Designing a minibinder for an Acetobacter DUF218 protein

How does a small protein cover a surface that is oily in the middle and charged at the edges? Nonpolar side chains gain from being buried, while charged ones give up their water at a cost unless they find a partner. Our target, a DUF218 domain-containing protein from Acetobacter, poses this problem at a largely helical site.

The target sequence is: MSALPVIIFGAALNPDGSPSVALLNRVHSALVFGAAHGPVVYIPTGGVPQNGQTEADVMAFCMLKAGVAPDTILPEPTAGDTFDSAVVCTRLLRQAGYSAAQPIAVVSSPLHLPRCVLLMRLAGWKVQAVPFLRAQPHVPNMRKKLLRIAHECLALPWDALLVLGWRIVRR

The starting binder, with 68 residues and two helices, is: MSGFFTEEDVEEFKRLGREIDREKERHLRRAEAEFGPGSPQAAFVRFLLMSFRQAYRLVLRLLLGEED

In silico complex, binder last:
Amino acid sequence: MSALPVIIFGAALNPDGSPSVALLNRVHSALVFGAAHGPVVYIPTGGVPQNGQTEADVMAFCMLKAGVAPDTILPEPTAGDTFDSAVVCTRLLRQAGYSAAQPIAVVSSPLHLPRCVLLMRLAGWKVQAVPFLRAQPHVPNMRKKLLRIAHECLALPWDALLVLGWRIVRR
Amino acid sequence: MSGFFTEEDVEEFKRLGREIDREKERHLRRAEAEFGPGSPQAAFVRFLLMSFRQAYRLVLRLLLGEED
Repeated sequence: MSALPVIIFGAALNPDGSPSVALLNRVHSALVFGAAHGPVVYIPTGGVPQNGQTEADVMAFCMLKAGVAPDTILPEPTAGDTFDSAVVCTRLLRQAGYSAAQPIAVVSSPLHLPRCVLLMRLAGWKVQAVPFLRAQPHVPNMRKKLLRIAHECLALPWDALLVLGWRIVRR
Repeated sequence: MSGFFTEEDVEEFKRLGREIDREKERHLRRAEAEFGPGSPQAAFVRFLLMSFRQAYRLVLRLLLGEED
């Protein structure tokens, strides 16, 4: 009986290397999901360094501080972008014995989540999106939301084509 | 539309666009190193980078009122 992989896509760290609100909300959402689900393995992914730390390592530390068992955390601290996260997490899952017949869960912020889900599905996985939860009240900023949507729309088609190309080349 | 976004908003969008450009350039350099600069794989990634740059310029011009 394999544990359900829960992939947590990284968010930018604060300039001092501390976890951003977005990163903490992603970790919180993953932990609430994992507590309500059967056996899980958490895979925090993201390797963009800030002040000597990566997103994945910071997320793993937050999980350890919250009491998560270390043997249920498999950090992926090398991915430089969302495409890299999809490719490297796929390799990690295959090396751990998971197959495309087994579902995975994906955690991200709401505007970024569609791209994360799409890329993992194109990489060959059955994907379940984890509900996003905020630890603190959120005041929406429509201008910033519109720019984030535009950013995701610009990033998504090219990342999708890259994953498909990667699948063809790396069979 | 031009009065809706502040100068700070436009600069943040430009920064995000530069982030994607750096990501796609890294992907191109990886493809060139692995398959060769003249390979079909590198040509595919180069096409993706160039088409992204065209789409990005269009969004800047039409949505944010910027010129290159």

All structures and effects described here come from computation, and none from experiment. Each variant is made from the best design so far and compared with it. Every replacement is in the binder, and residues numbered 80 or higher belong to the target.

What happens if Val45Ala shortens a side chain in the second helix? The replacement is predicted to be harmless, but brings no gain and is not kept. Val45 only grazes the target's Leu162, so little seems to be lost when alanine falls out of reach.

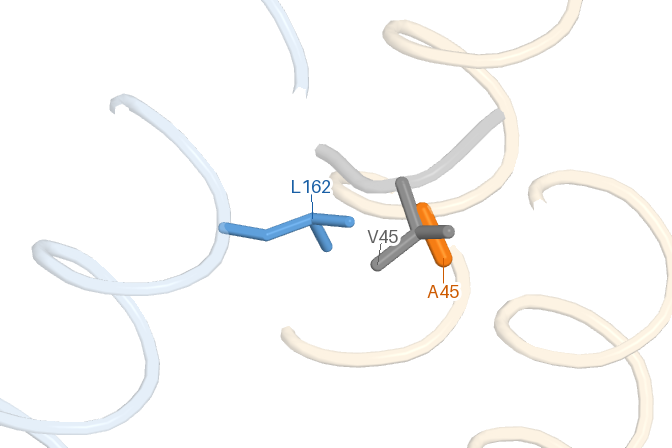
Val45Ala beside target Leu162, with the old side chain gray, the new one orange and the target's residues blue. In every panel, a dashed line is a polar contact in that particular model; only those that persist from model to model count as bonds in the text.

What about shortening one residue in each helix, with Glu34Asp and Phe44Val? This pair is predicted to be harmful and is dropped. Position 34 loses its salt bridge to the target's Arg170, and position 44 no longer rests against Leu161. Both new side chains appear too short, though we cannot divide the blame.

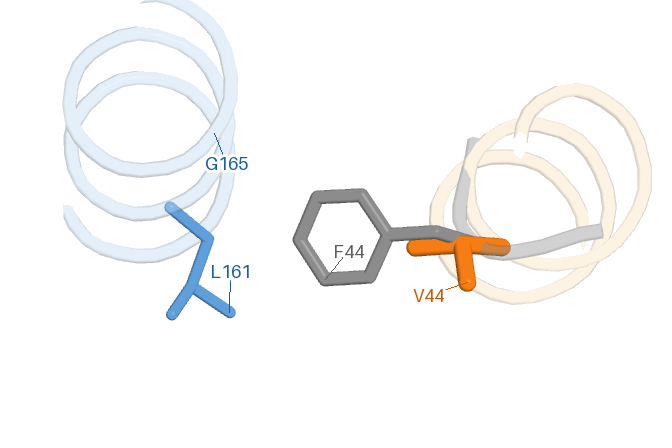
Phe44Val with target Leu161 and Gly165.

Do Phe52Tyr and Leu63Val, both in the second helix, make a difference? They are predicted to be harmless, and the starting design stays. Tyrosine lies against the target's Trp158 as phenylalanine does, while position 63 has no lasting contact with either side chain.

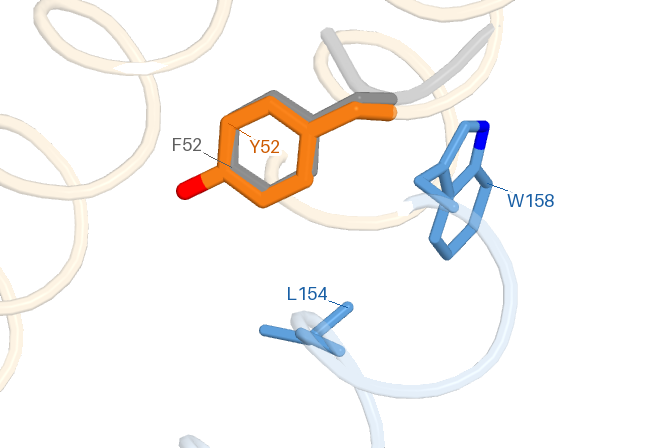
Phe52Tyr with target Leu154 and Trp158.

How does the first helix take Lys24His? The replacement is predicted to be helpful, and this variant becomes the best design so far. Lysine touches the target's Trp158 and Leu162 and forms a salt bridge with Asp159, whereas histidine keeps only Trp158. Elsewhere, binder Tyr56 gains a hydrogen bond to His151 and binder Phe52 reaches Leu154, although some first-helix packing is lost. Perhaps the compact ring lets the second helix settle better, outweighing the salt bridge.

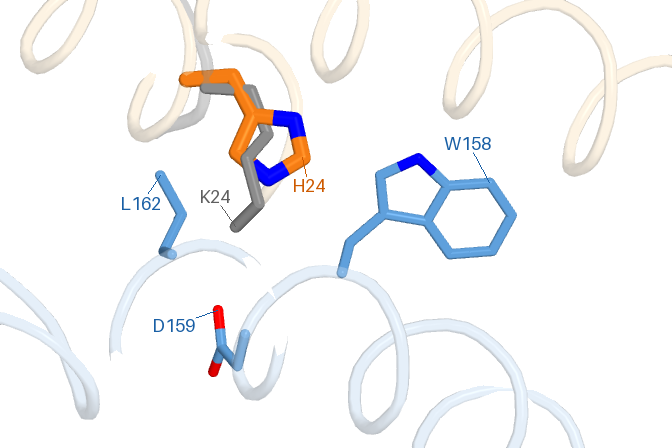
Lys24His with target Trp158, Asp159 and Leu162.

With His24 in place, what do Phe13Gln and Arg26Lys do in the same helix? They are predicted to be very harmful, and neither is kept. Phe13 covers the target's Leu147, Ala150 and His151, but glutamine reaches only Leu147. Lysine preserves the salt bridges to Asp81 and Asp84 while losing arginine's hydrogen bond to the Gly80 backbone. Lost nonpolar cover is a plausible cause, but either replacement could contribute.

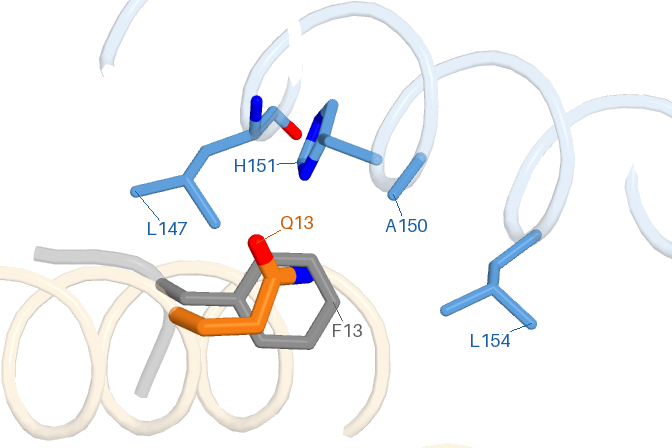
Phe13Gln with target Leu147, Ala150, His151 and Leu154.

What would you expect from Ser51Gly, in the middle of the second helix? It is predicted to be very harmful, so serine stays. Serine touches the target's Trp158 and hydrogen-bonds to it. Glycine hardly meets that residue, and the backbone hydrogen bond from binder Leu48 to Trp158 disappears too. The serine probably helps seat the tryptophan, and glycine's flexibility may also loosen the helix.

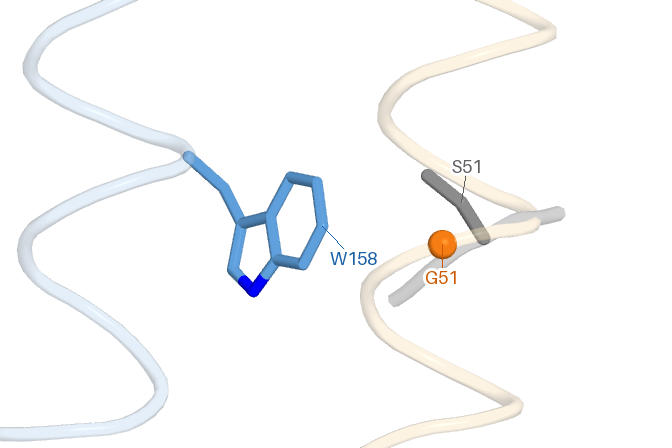
Ser51Gly with target Trp158.

How does a variant with His27Tyr in the first helix and Tyr56Glu in the second fare? The combination is predicted to be very harmful and is discarded. Beforehand, His27 hydrogen-bonds to the target's Asp81 and leans on Phe83, while Tyr56 hydrogen-bonds to His151 and touches Leu154. Afterwards the binder cannot be placed reliably on the target, so we have no new contacts to interpret.

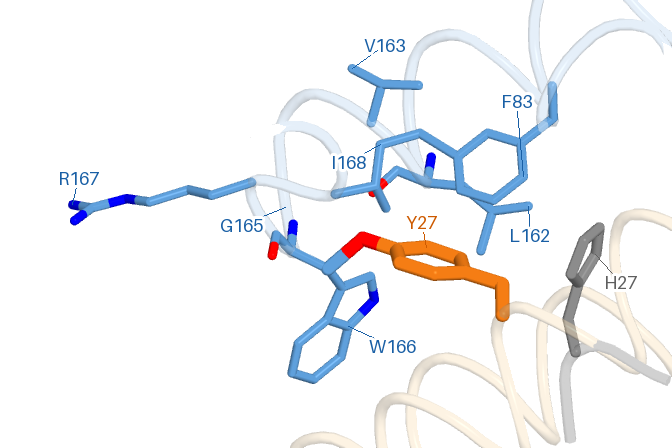
His27Tyr with target residues including Phe83, Leu162 and Trp166.

And if Phe13Thr comes together with Glu34Asp? These first-helix replacements are predicted to be very harmful and go no further. Threonine just brushes the target's Leu147, leaving most of phenylalanine's patch uncovered, and aspartate again misses Arg170. Binder Tyr56 also loses its contacts. The helix may be losing its grip at both ends.

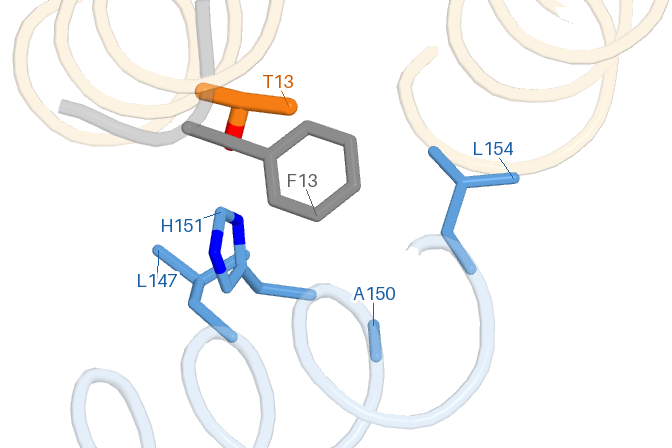
Phe13Thr with target Leu147, Ala150, His151 and Leu154.

What if position 13 stays nonpolar, with Phe13Leu, alongside Tyr56Ser? This variant too is predicted to be very harmful and is set aside. Leucine makes only glancing contact with the target's Ala150, and serine reaches neither His151 nor Leu154. Being nonpolar evidently does not give leucine the ring's reach, although the missing tyrosine may account for some of the damage.

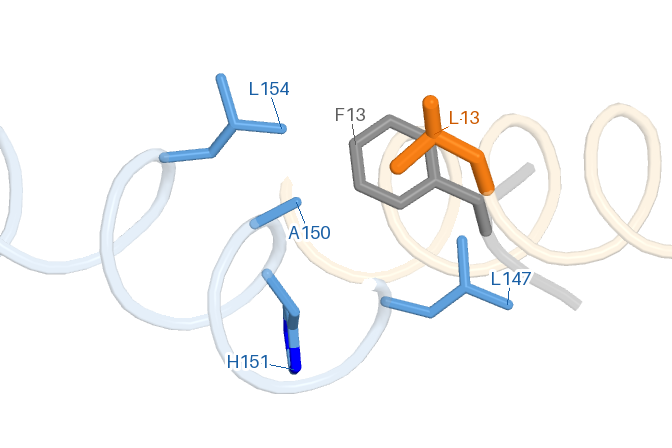
Phe13Leu with target Leu147, Ala150, His151 and Leu154.

Where do His27Met and the second-helix replacement Ala55Ser lead? Together they are predicted to be very harmful, and we keep neither. Methionine cannot supply histidine's hydrogen bond to the target's Asp81, and serine puts a polar group where alanine meets Trp158. No trustworthy arrangement of the complex emerges, so these remain chemical guesses at the cause.

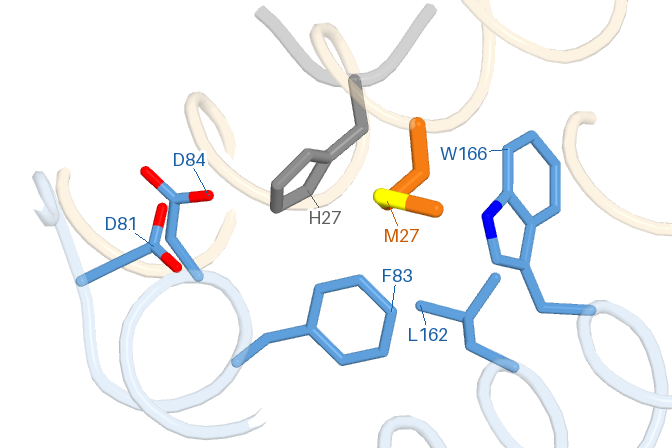
His27Met with target Asp81, Phe83, Asp84, Leu162 and Trp166.

Can glutamine stand in for tyrosine, in Tyr56Gln alone? The replacement is predicted to be harmful, and tyrosine remains. Glutamine still touches the target's Leu154 but loses the hydrogen bond to His151. An amide can form such bonds, so the difference probably lies in how the longer, rigid tyrosine positions its hydroxyl.

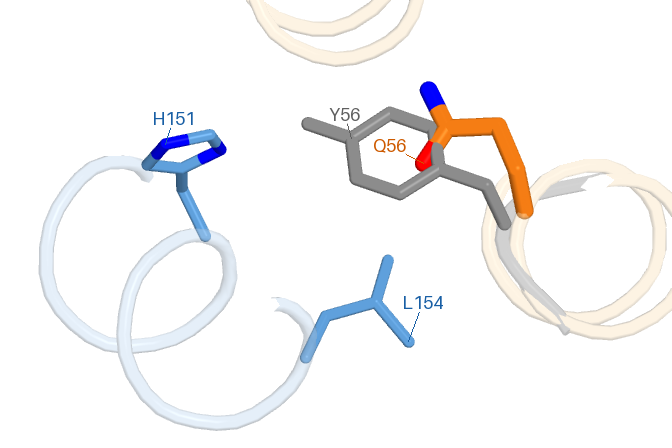
Tyr56Gln with target His151 and Leu154.

What does Arg30His do in the first helix? It is predicted to be very harmful and is rejected. Arginine forms a salt bridge with the target's Asp84, while histidine, shorter and mostly uncharged at neutral pH, finds no stable partner. This acidic edge appears to call for a positive charge with long reach.

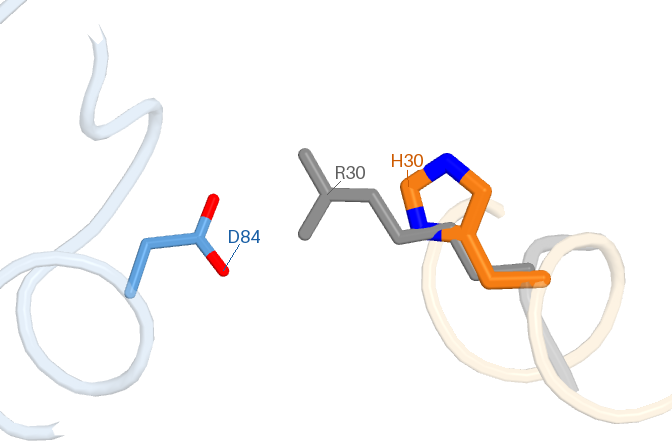
Arg30His with target Asp84.

How about adding a charge earlier in that helix, with Leu16Glu? This is predicted to be harmful, so leucine stays. Glutamate gains a salt bridge to the target's Arg148 but gives up leucine's contact with His151, which also loses its hydrogen bond to binder Tyr56. The new charge pairing seemingly does not repay the disturbance around His151.

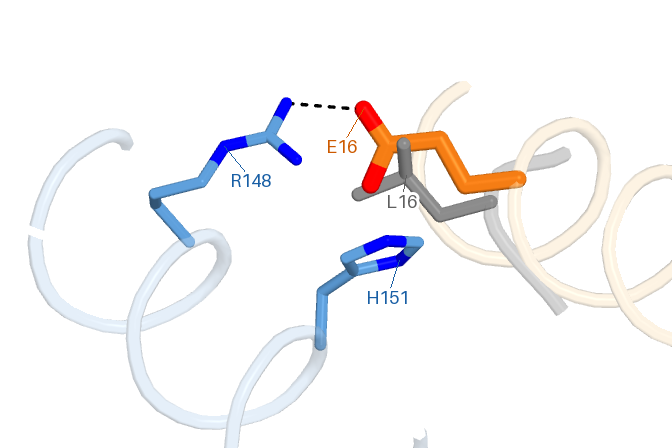
Leu16Glu with target Arg148 and His151.

What follows when Glu23Asn removes an acid from the first helix and Gln41Glu adds one to the second? The pair is predicted to be helpful, and both join His24 in the best design so far. Glu23 sits close to the target's Asp81, negative against negative, and asparagine keeps the contact without the charge. Position 41 only skims Val169 before and after. Relief of repulsion is the likelier explanation, though neither replacement is tested alone.

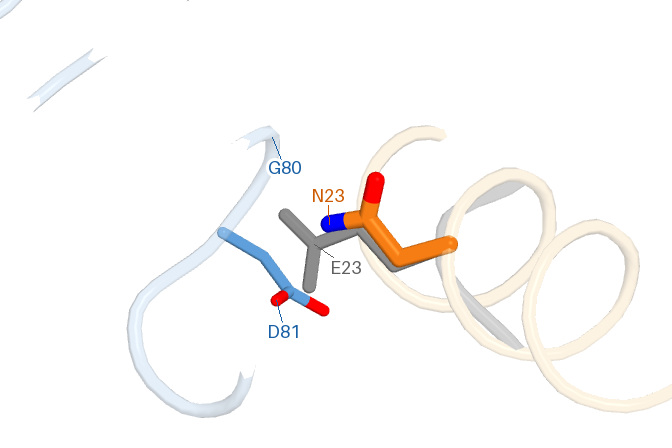
Glu23Asn with target Gly80 and Asp81.

How does Phe52Tyr fare now, paired with Glu66Ala in the binder's tail? This variant is predicted to be helpful, and both replacements are carried forward. Either ring at position 52 lies against the target's Leu154 and Trp158, and neither residue at 66 holds on to the target. Small packing shifts elsewhere run in both directions, so the contacts do not explain the gain. Phe52Tyr brought no benefit with its earlier partner and background, which cautions against crediting it alone.

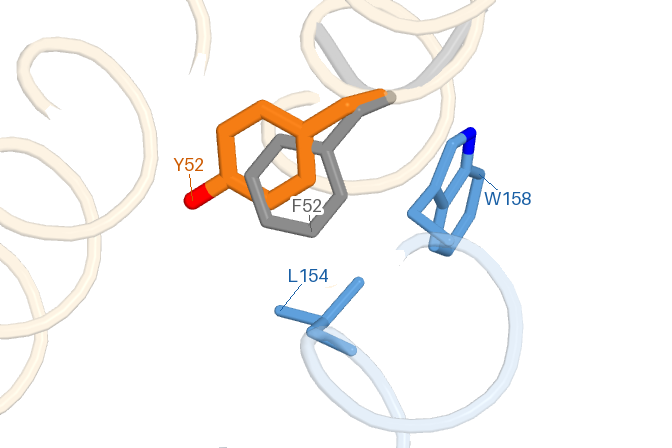
Phe52Tyr with target Leu154 and Trp158.

What comes of larger nonpolar side chains, Leu16Phe and Ala55Leu? They are predicted to be harmful and are left behind. Phe16 adds the target's Leu147 and Arg148 to the His151 contact, and Leu55 reaches Leu154 as well as Trp158, but binder Tyr52 loses Leu154. Crowding may be responsible, since touching more of a target need not mean fitting it better.

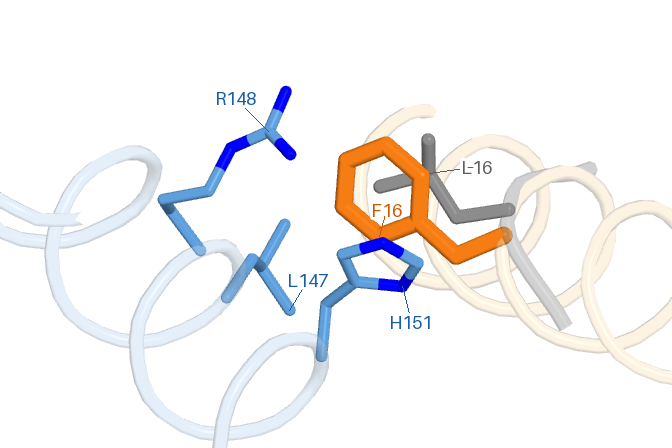
Leu16Phe with target Leu147, Arg148 and His151.

Does a ring suit the second helix at Leu48Phe? The replacement is predicted to be harmful, and leucine is retained. Phenylalanine meets the same target residues, Trp158, Leu161 and Leu162, and preserves the backbone hydrogen bond. However, binder Phe44 loses contact with Leu161, suggesting that the larger side chain displaces its neighbor one turn away.

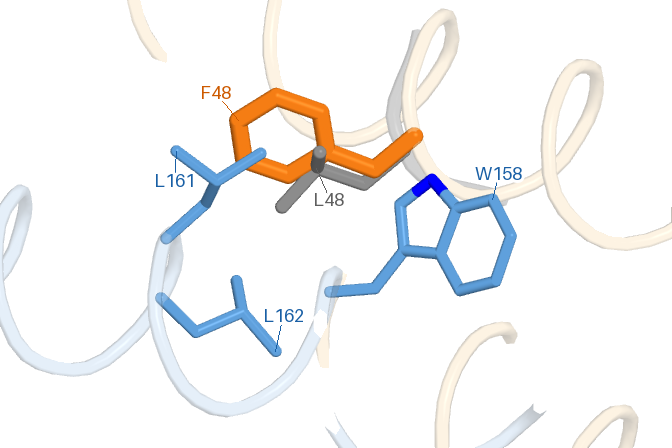
Leu48Phe with target Trp158, Leu161 and Leu162.

What of Phe4Tyr in the opening loop, with Ile20Asp in the first helix? They are predicted to be harmless, leaving the best design so far unchanged. Tyrosine keeps the ring's contacts with the target's Arg143 and Leu146. Aspartate loses isoleucine's contacts with Leu154 and Ala155 but stays against His151 and adds a hydrogen bond to it, which may be a roughly even trade.

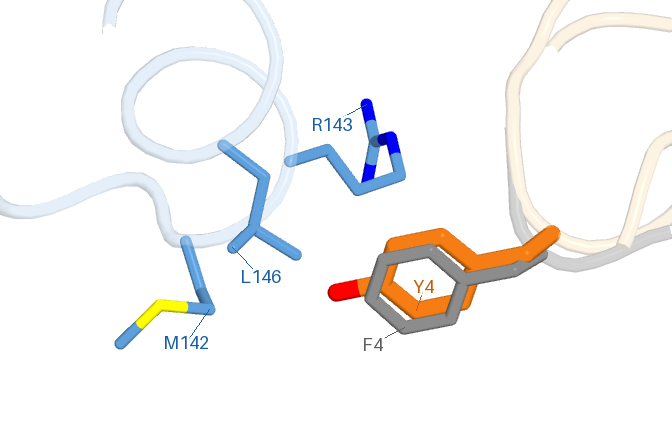
Phe4Tyr with target Met142, Arg143 and Leu146.

What does His27Met do by itself? It is predicted to be very harmful and is not adopted. Methionine still touches the target's Phe83 and Leu162 and even reaches Trp166, but the hydrogen bond to Asp81 is gone. A new one from binder Asn23 to Asp81 apparently cannot compensate. Along with the earlier variants at position 27, this suggests that histidine suits the spot by offering a compact ring and a hydrogen bond together.

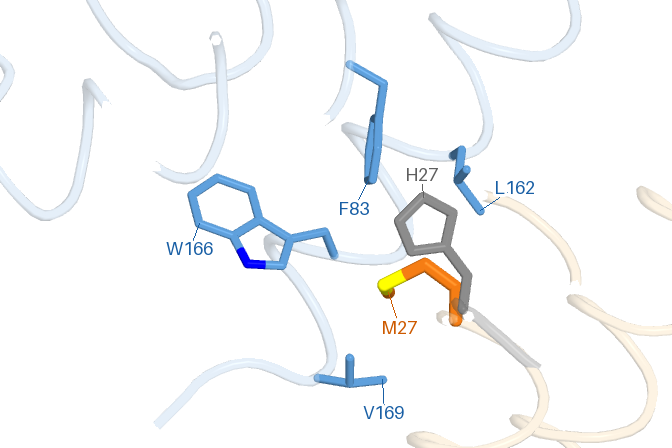
His27Met with target Phe83, Leu162, Trp166 and Val169, with the old binder laid onto the new pose.

The best design overall carries Glu23Asn, Lys24His, Gln41Glu, Phe52Tyr and Glu66Ala. It is predicted to be far better than the start, and its interface is modelled with confidence.

Its sequence is: MSGFFTEEDVEEFKRLGREIDRNHERHLRRAEAEFGPGSPEAAFVRFLLMSYRQAYRLVLRLLLGAED

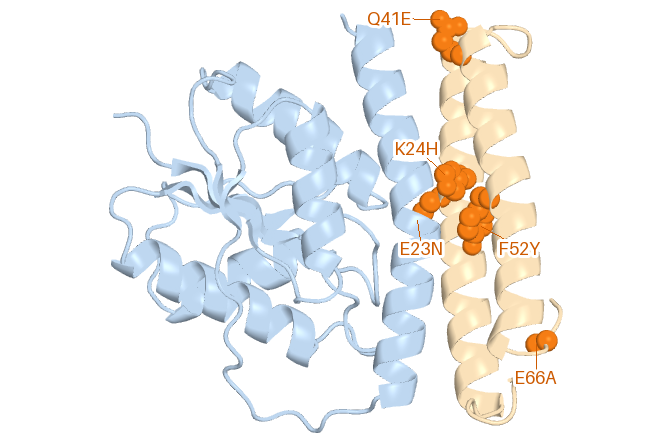
The whole final complex, with the target pale blue, the binder pale orange and the side chains that differ from the start as orange spheres.

So what does this target want from a binder? At its acidic edge, Asp81 and Asp84, the predictions favor arginines at binder positions 26 and 30, a hydrogen-bonding histidine at 27, and probably a neutral residue at 23. Its basic residues Arg143 and Arg170 are met by binder Asp9 and Glu34, with glutamate's extra length apparently needed to reach Arg170.

Around the target's Trp158, the predictions favor a close fit from binder His24, Leu48, Ser51, an aromatic ring at 52 and probably a small alanine at 55, with Phe44 covering nearby Leu161. Along the target helix from Leu147 to Leu154, they favor leucine at 16, a tyrosine at 56 able to reach His151, and phenylalanine at 13, though the evidence for Phe13 comes only from paired replacements.

The predictions argue against shortening these anchoring side chains, adding bulk to the already filled center, or removing the hydrogen bonds at positions 27 and 51. They also favor judging each salt bridge by its surroundings: the design fares much worse without the one at position 30, better without the one at 24, and worse with a new one at 16.